# Nanobody mutations against a Campylobacterales plasmid stabilization protein

The starting design is a nanobody modelled against the strands and neighbouring loops of its target, a plasmid stabilization protein from Campylobacterales.

Starting nanobody: EVQLLESGGGEVQPGGSLRLSCAASGFTFSSYDMSWYRQAPGKQREWVSTIYPGGSTRYAESVKGRFTISRDNAKNTLYLQMSSLRAEDTAVYYCAARSYDGDRPPRTPLGLYQYWGQGTLVTVKP

Target: MLYKLIVQKKVMKFINKRTPKDKQNIDTKLKLLKSNPYPNNSLDIKKLTHSPFYRPRINNYRFIYEIIDEELVILMVDGDNRGDVY

The predicted pose of the binder on its target:
Amino acid sequence: MLYKLIVQKKVMKFINKRTPKDKQNIDTKLKLLKSNPYPNNSLDIKKLTHSPFYRPRINNYRFIYEIIDEELVILMVDGDNRGDVY
Amino acid sequence: EVQLLESGGGEVQPGGSLRLSCAASGFTFSSYDMSWYRQAPGKQREWVSTIYPGGSTRYAESVKGRFTISRDNAKNTLYLQMSSLRAEDTAVYYCAARSYDGDRPPRTPLGLYQYWGQGTLVTVKP
């Protein structure tokens, strides 16, 4: 089952400012999310407690998304290079 | 000028039902993600449910099958129908609004929401 990835404008701008190498790695990881956005063995994903949000490990970047299963949609709502601060 | 005003809280016995309402004004209600959060004394505020502009819904595992979120865009009102209430559901319930186009740079998930209500208390007596 393949999910549709929707990325907020601010997150797309953040991604576009990365080096070409980082952008390619982000793209590879986002393709894995579209195949399975839930925690799994292929991509290190953490469900954030007390929230509807998930955080994948992609380099030292912090991305936040939520999953709308009824629509088969992944909604990516934040992206930042905060590392482990959060 | 934006207001979110919750109502419908009260005391109820275990197994009982309540319906919460959240009246919204000052923004384009139909284009916002609307969520319920709750906070019990001494606990962190936790997500309960979200309804999206397209009508899709999501629920925290702890409330699935017992709570139903809905919205009436003509009345700018968000609802939470609660049934099979348990003591652990005792909390202040907040409605929250988030624009899909939001540009707030938050450092916490709660900062993704532009607007919050002041809350309505639900007490489930033991």

Numbering is sequential along each chain, without an antibody scheme. The nanobody's framework residues Gln44, Glu46 and Trp47 meet the target loop around His50. Its Tyr52 and Arg58 in CDR2 and Arg98 in CDR3 converge on target Glu66. Further along CDR3, Tyr100 rests against target Gln8 and Leu75, while Pro109 and Leu112 cover target Phe53.

All structures and binding changes here are a computational model's predictions, not measurements. Each mutant is built from and compared with the best nanobody so far, called the template.

## Tyr52→Thr + Asp101→Arg

Q: What happens when CDR2 and CDR3 change together?

A: Tyr52→Thr + Asp101→Arg is predicted to impair binding, and no reliable pose emerges. Tyr52 hydrogen-bonds to target Glu66 and leans on target Ile68, whereas Asp101 has no steady partner. Losing the tyrosine may matter, but the two effects cannot be separated.

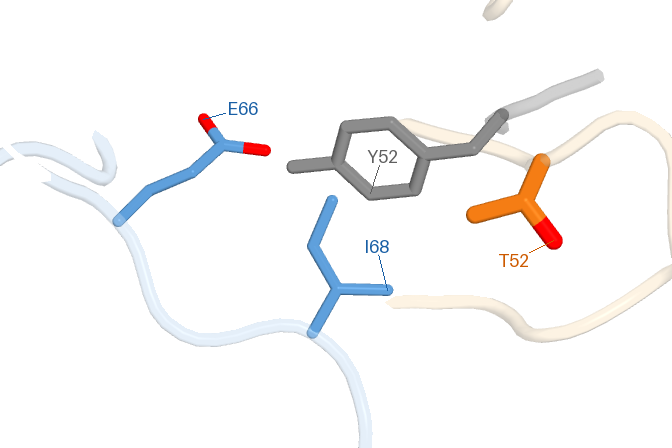
Tyr52→Thr beside target Glu66 and Ile68, with the old side chain gray, the new one orange and the target blue. The close-ups each come from a single predicted structure, whose polar contacts are dashed; a bond that most other predictions lack is treated as absent in the text.

## Arg58→Tyr

Q: How does a ring fare at position 58?

A: Arg58→Tyr ranks lower. The arginine forms a salt bridge with target Glu66 and hydrogen-bonds to the target backbone at Pro52 and Ile67. A rigid ring may fit poorly here, though the mutant's placement is uncertain.

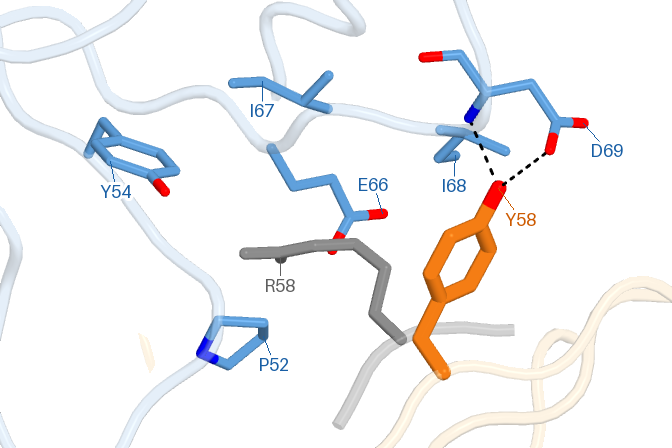
Arg58→Tyr near target Pro52, Glu66 and Ile67.

## Arg98→Asn

Q: What does a neutral amide do at position 98?

A: Arg98→Asn is predicted to be very damaging. Asparagine lacks the reach and charge behind arginine's salt bridge to target Glu66, which may be why the model finds no convincing pose.

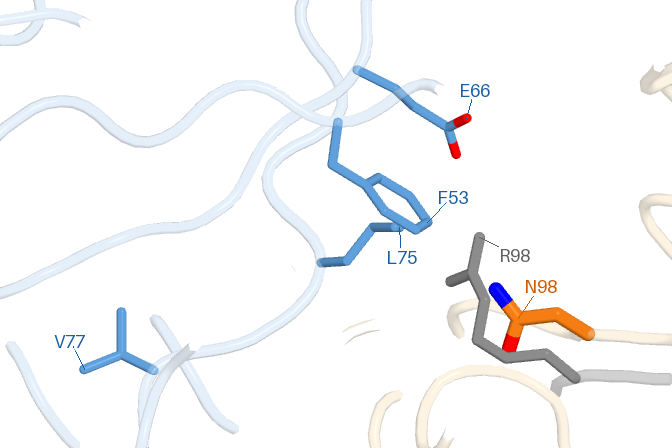
Arg98→Asn with target Phe53, Glu66, Leu75 and Val77.

## Tyr100→Asn

Q: What if position 100 shrinks?

A: Tyr100→Asn is predicted to be tolerated, and the template stays. Asparagine still meets target Gln8 but releases target Leu75. The nanobody's Tyr52 picks up that leucine, perhaps compensating.

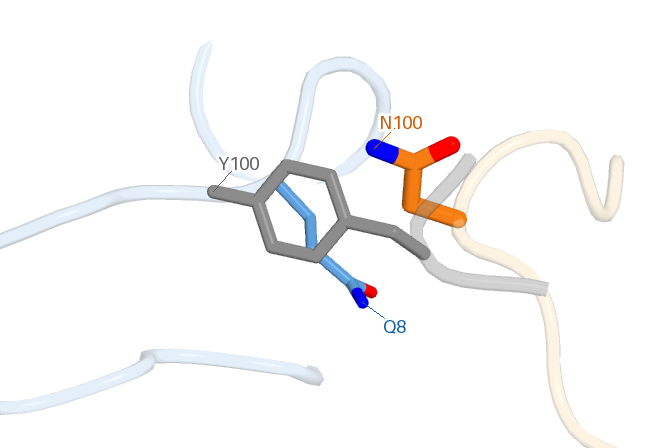
Tyr100→Asn beside target Gln8.

## Tyr52→Asn

Q: And the same exchange at position 52?

A: Tyr52→Asn ranks about level and is not kept. The hydrogen bond to target Glu66 disappears, and asparagine only grazes target Ile68. The pose shifts, however, and new hydrogen bonds from nanobody Glu46 and Ser56 to target His50 and Asp69 may offset the losses.

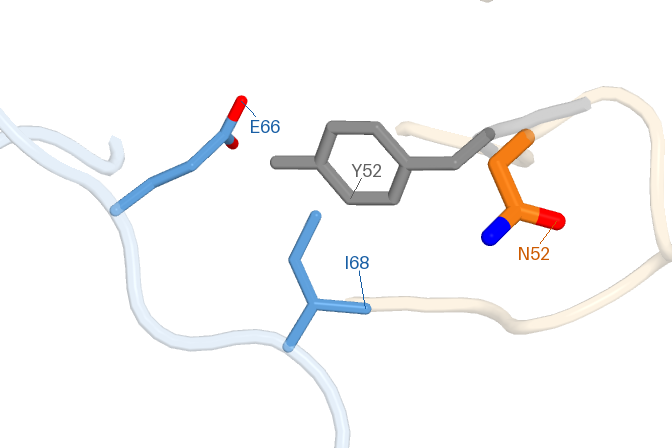
Tyr52→Asn beside target Glu66 and Ile68.

## Arg98→Gly + Tyr100→Gln

Q: How do glycine and glutamine fare in CDR3?

A: Arg98→Gly + Tyr100→Gln is expected to hurt badly, and yields no dependable pose. It removes both a salt bridge to target Glu66 and the ring against target Gln8 and Leu75. The earlier single mutants suggest, without proving, that the arginine is the greater loss.

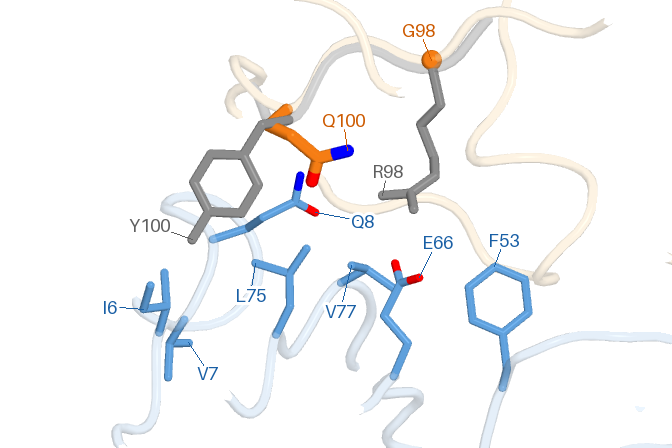
Arg98→Gly + Tyr100→Gln near target Gln8, Glu66 and Leu75.

## Asp103→Thr

Q: Does the charge at position 103 matter?

A: Asp103→Thr leaves predicted binding about the same and is not adopted. Aspartate only brushes target Lys10 and threonine has no lasting contact, so little seems to be at stake.

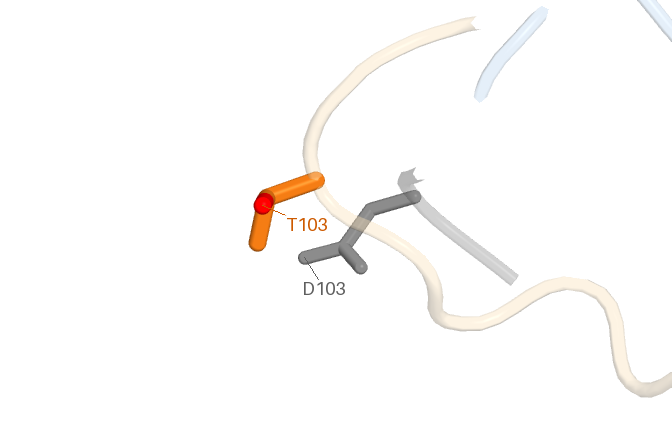
Asp103→Thr, with no target residue close enough to draw.

## Pro109→Tyr + Tyr113→Glu

Q: What about a ring and an acid late in CDR3?

A: Pro109→Tyr + Tyr113→Glu ranks far lower and cannot be placed with confidence. In the template, Pro109 sits against target Phe53 and Tyr86, and Tyr113 skims target Pro52 and Phe53. A carboxylate may suit this nonpolar patch poorly, but the pair does not isolate either mutation.

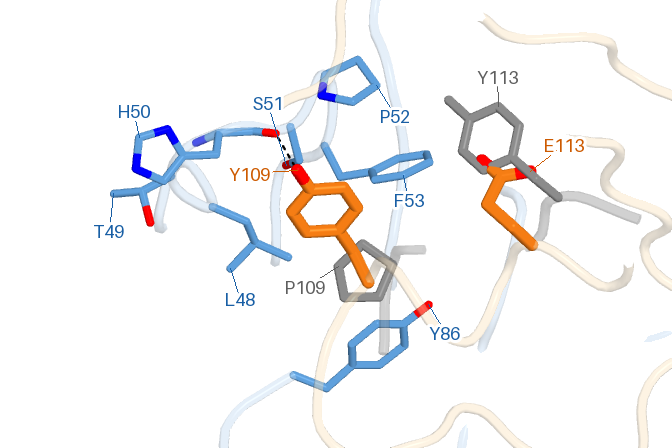
Pro109→Tyr + Tyr113→Glu near target Pro52, Phe53 and Tyr86.

## Arg58→Phe

Q: How does a ring without a hydroxyl do at position 58?

A: Arg58→Phe is predicted to impair binding severely, with no trustworthy pose. Phenylalanine cannot reproduce arginine's bonds to target Glu66 and the nearby backbone, and, as with tyrosine, its broad ring may be hard to accommodate.

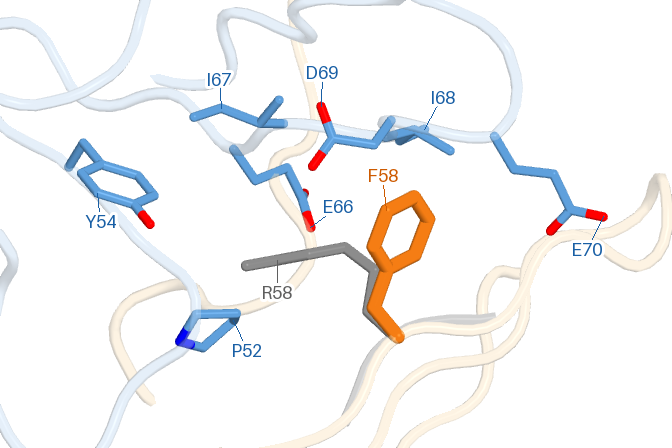
Arg58→Phe near target Pro52, Glu66 and Ile67.

## Tyr100→Phe

Q: What if position 100 loses only its hydroxyl?

A: Tyr100→Phe is predicted to improve binding and becomes the template. The ring keeps target Gln8 and Leu75 and adds target Ile6, Val7 and Val77, while nanobody Phe100 and Gly102 gain backbone hydrogen bonds to Gln8. Without the polar hydroxyl, the ring probably settles more easily into this largely hydrophobic patch.

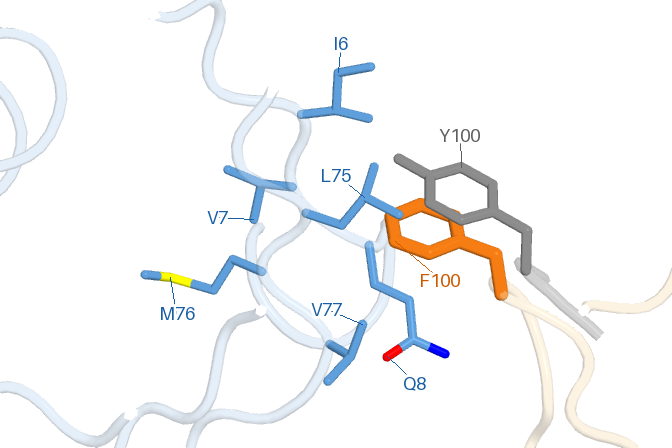
Tyr100→Phe among target Ile6, Val7, Gln8, Leu75 and Val77.

## Arg104→Lys

Q: Does the kind of positive side chain matter at position 104?

A: Arg104→Lys ranks about the same, so arginine stays. A glancing contact with target Lys10 becomes a backbone hydrogen bond, to no evident advantage.

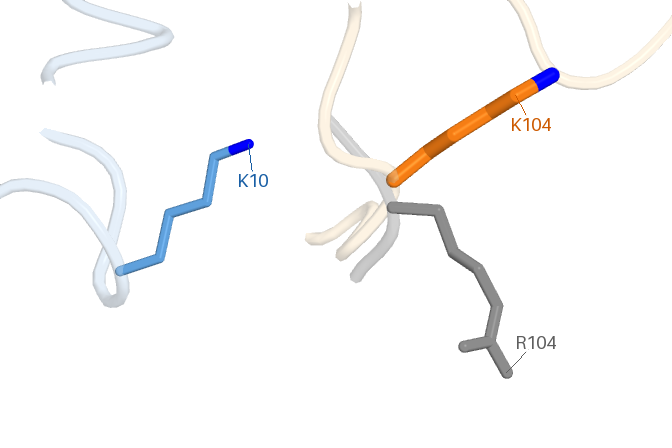
Arg104→Lys beside target Lys10.

## Pro105→Arg

Q: What does a long, charged side chain do at position 105?

A: Pro105→Arg is predicted to be highly advantageous and is carried forward. Proline rests against target Lys10, whereas arginine forms a salt bridge with target Asp80 and a backbone hydrogen bond with target Arg82. Reaching that acid plausibly explains the gain, and freeing the loop from proline's constraint may contribute.

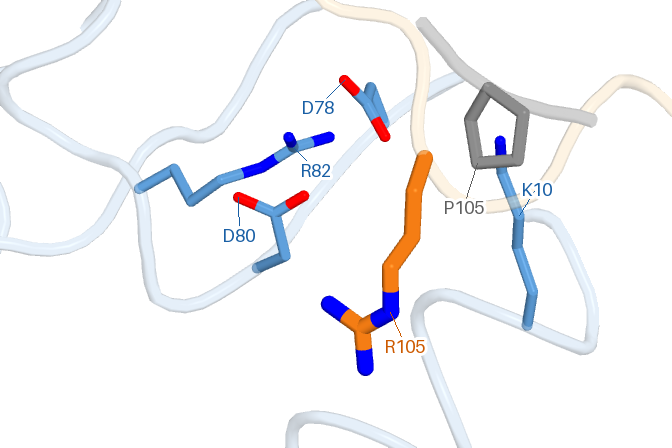
Pro105→Arg with target Lys10, Asp78, Asp80 and Arg82.

## Tyr52→Leu

Q: How does an aliphatic side chain fare at position 52?

A: Tyr52→Leu ranks far lower. Leucine keeps target Ile68 but loses target Leu75 and the hydrogen bond to Glu66, and nanobody Ser56 and Arg58 also shed contacts. Since asparagine is tolerated in an earlier template, a polar group of suitable shape may matter more than the ring.

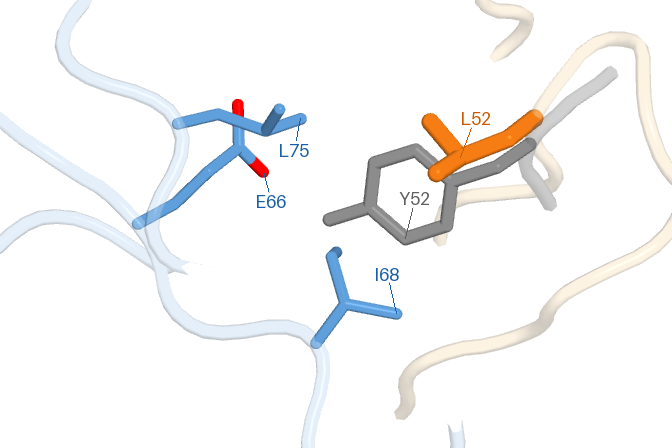
Tyr52→Leu with target Glu66, Ile68 and Leu75.

## Ser99→Gly + Gly102→Asn

Q: What happens when CDR3 gains one glycine and loses another?

A: Ser99→Gly + Gly102→Asn is expected to help, and both mutations join the template. The old residues scarcely reach the target. Now Gly99 makes a backbone hydrogen bond with target Gln8, Asn102 hydrogen-bonds to target Lys10, and nanobody Asp101 meets target Lys9. The loop seems to follow this polar stretch more closely, though neither mutation can be credited alone.

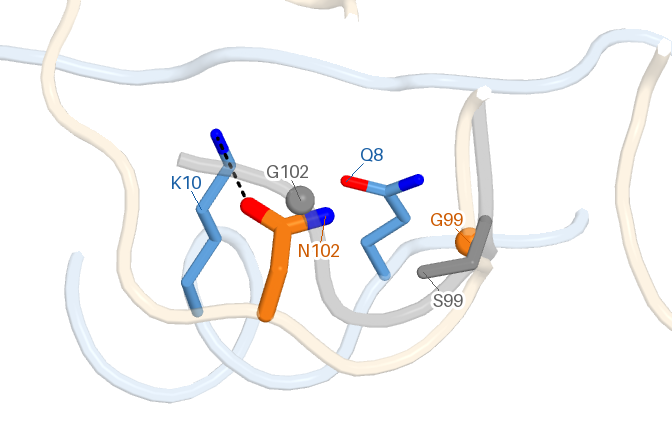
Ser99→Gly + Gly102→Asn beside target Gln8 and Lys10.

## Pro109→Tyr

Q: What does tyrosine at position 109 do by itself?

A: Pro109→Tyr is predicted to be tolerated but is not retained. Tyrosine keeps target Phe53 and Tyr86, adds target Ser51 and hydrogen-bonds to the target backbone at Thr49 and His50, while nanobody Gly99 loses its bond to target Gln8. This points to Tyr113→Glu as the earlier pair's problem, although the templates differ.

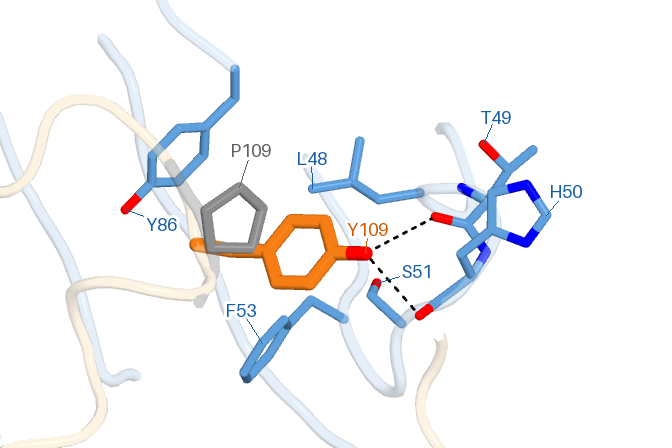
Pro109→Tyr near target Thr49, His50, Phe53 and Tyr86.

## Arg58→Leu

Q: What about leucine at position 58?

A: Arg58→Leu ranks about level, leaving the template unchanged. Leucine gives up the salt bridge to target Glu66 and the backbone bonds, merely brushing target Pro52 and Ile67. Those bonds appear dispensable in this template, so the aromatic mutants may suffer more from shape than from lost charge.

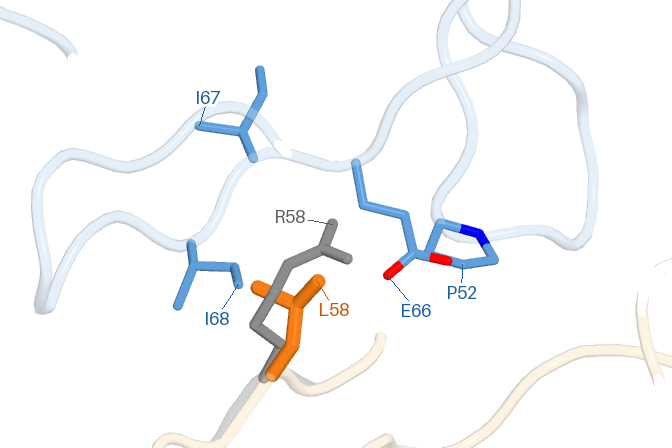
Arg58→Leu with target Pro52, Glu66, Ile67 and Ile68.

## Leu112→Lys

Q: How does a positive charge fare at position 112?

A: Leu112→Lys is predicted to be strongly damaging. Leucine lies against target Phe53, Val77 and Asp78. Lysine gains a salt bridge to Asp78 and touches target Ile64, but loses Val77 and approaches the positive target Arg62, while some CDR2 contacts disappear. Repulsion and the cost of burying a charge probably outweigh the new bridge.

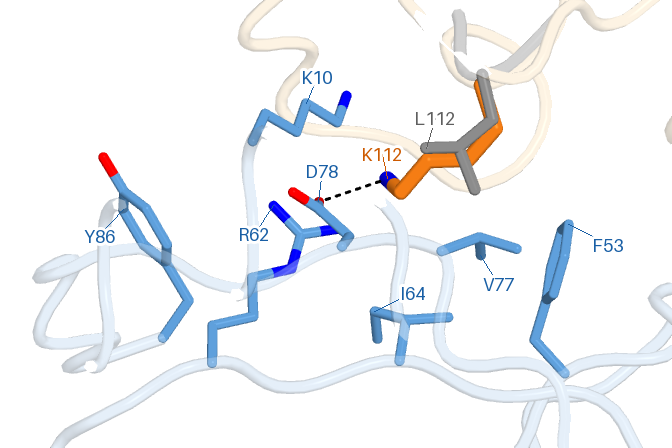
Leu112→Lys among target Phe53, Arg62, Val77 and Asp78.

## Tyr100→Phe + Pro105→Arg + Ser99→Gly + Gly102→Asn

The best design overall carries these four mutations. It ranks far higher than the start, and its interface is predicted with confidence.

Final nanobody: EVQLLESGGGEVQPGGSLRLSCAASGFTFSSYDMSWYRQAPGKQREWVSTIYPGGSTRYAESVKGRFTISRDNAKNTLYLQMSSLRAEDTAVYYCAARGFDNDRRPRTPLGLYQYWGQGTLVTVKP

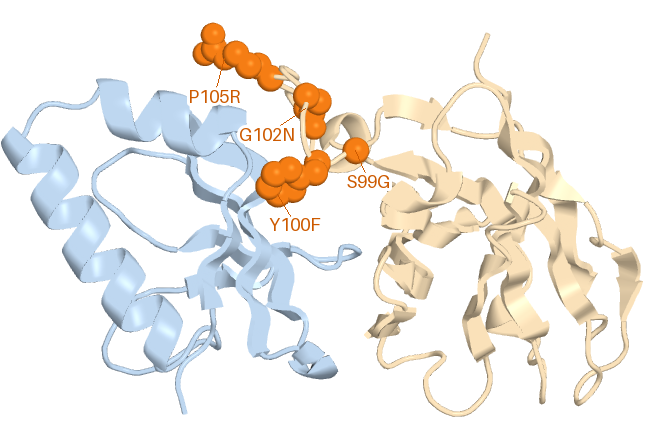
The final complex, with the target pale blue, the nanobody pale orange and the side chains that differ from the start as orange spheres.

The predictions favor a binder that covers the target's hydrophobic strand surface with nonpolar side chains: phenylalanine at 100 against target Ile6, Val7 and Leu75, and leucine at 112 against target Phe53 and Val77. Around these, they favor arginines at 98 and 105 to reach target Glu66 and Asp80, tyrosine at 52 to hydrogen-bond with Glu66, and the Gly99 and Asn102 pair along target Gln8 to Lys10.

Nanobody positions 103, 104 and 109 accept the single substitutions tried, and 58 accepts leucine. The predictions argue against aromatic rings at 58, leucine at 52, short neutral residues at 98, lysine at 112 and, less certainly, an acid at 113.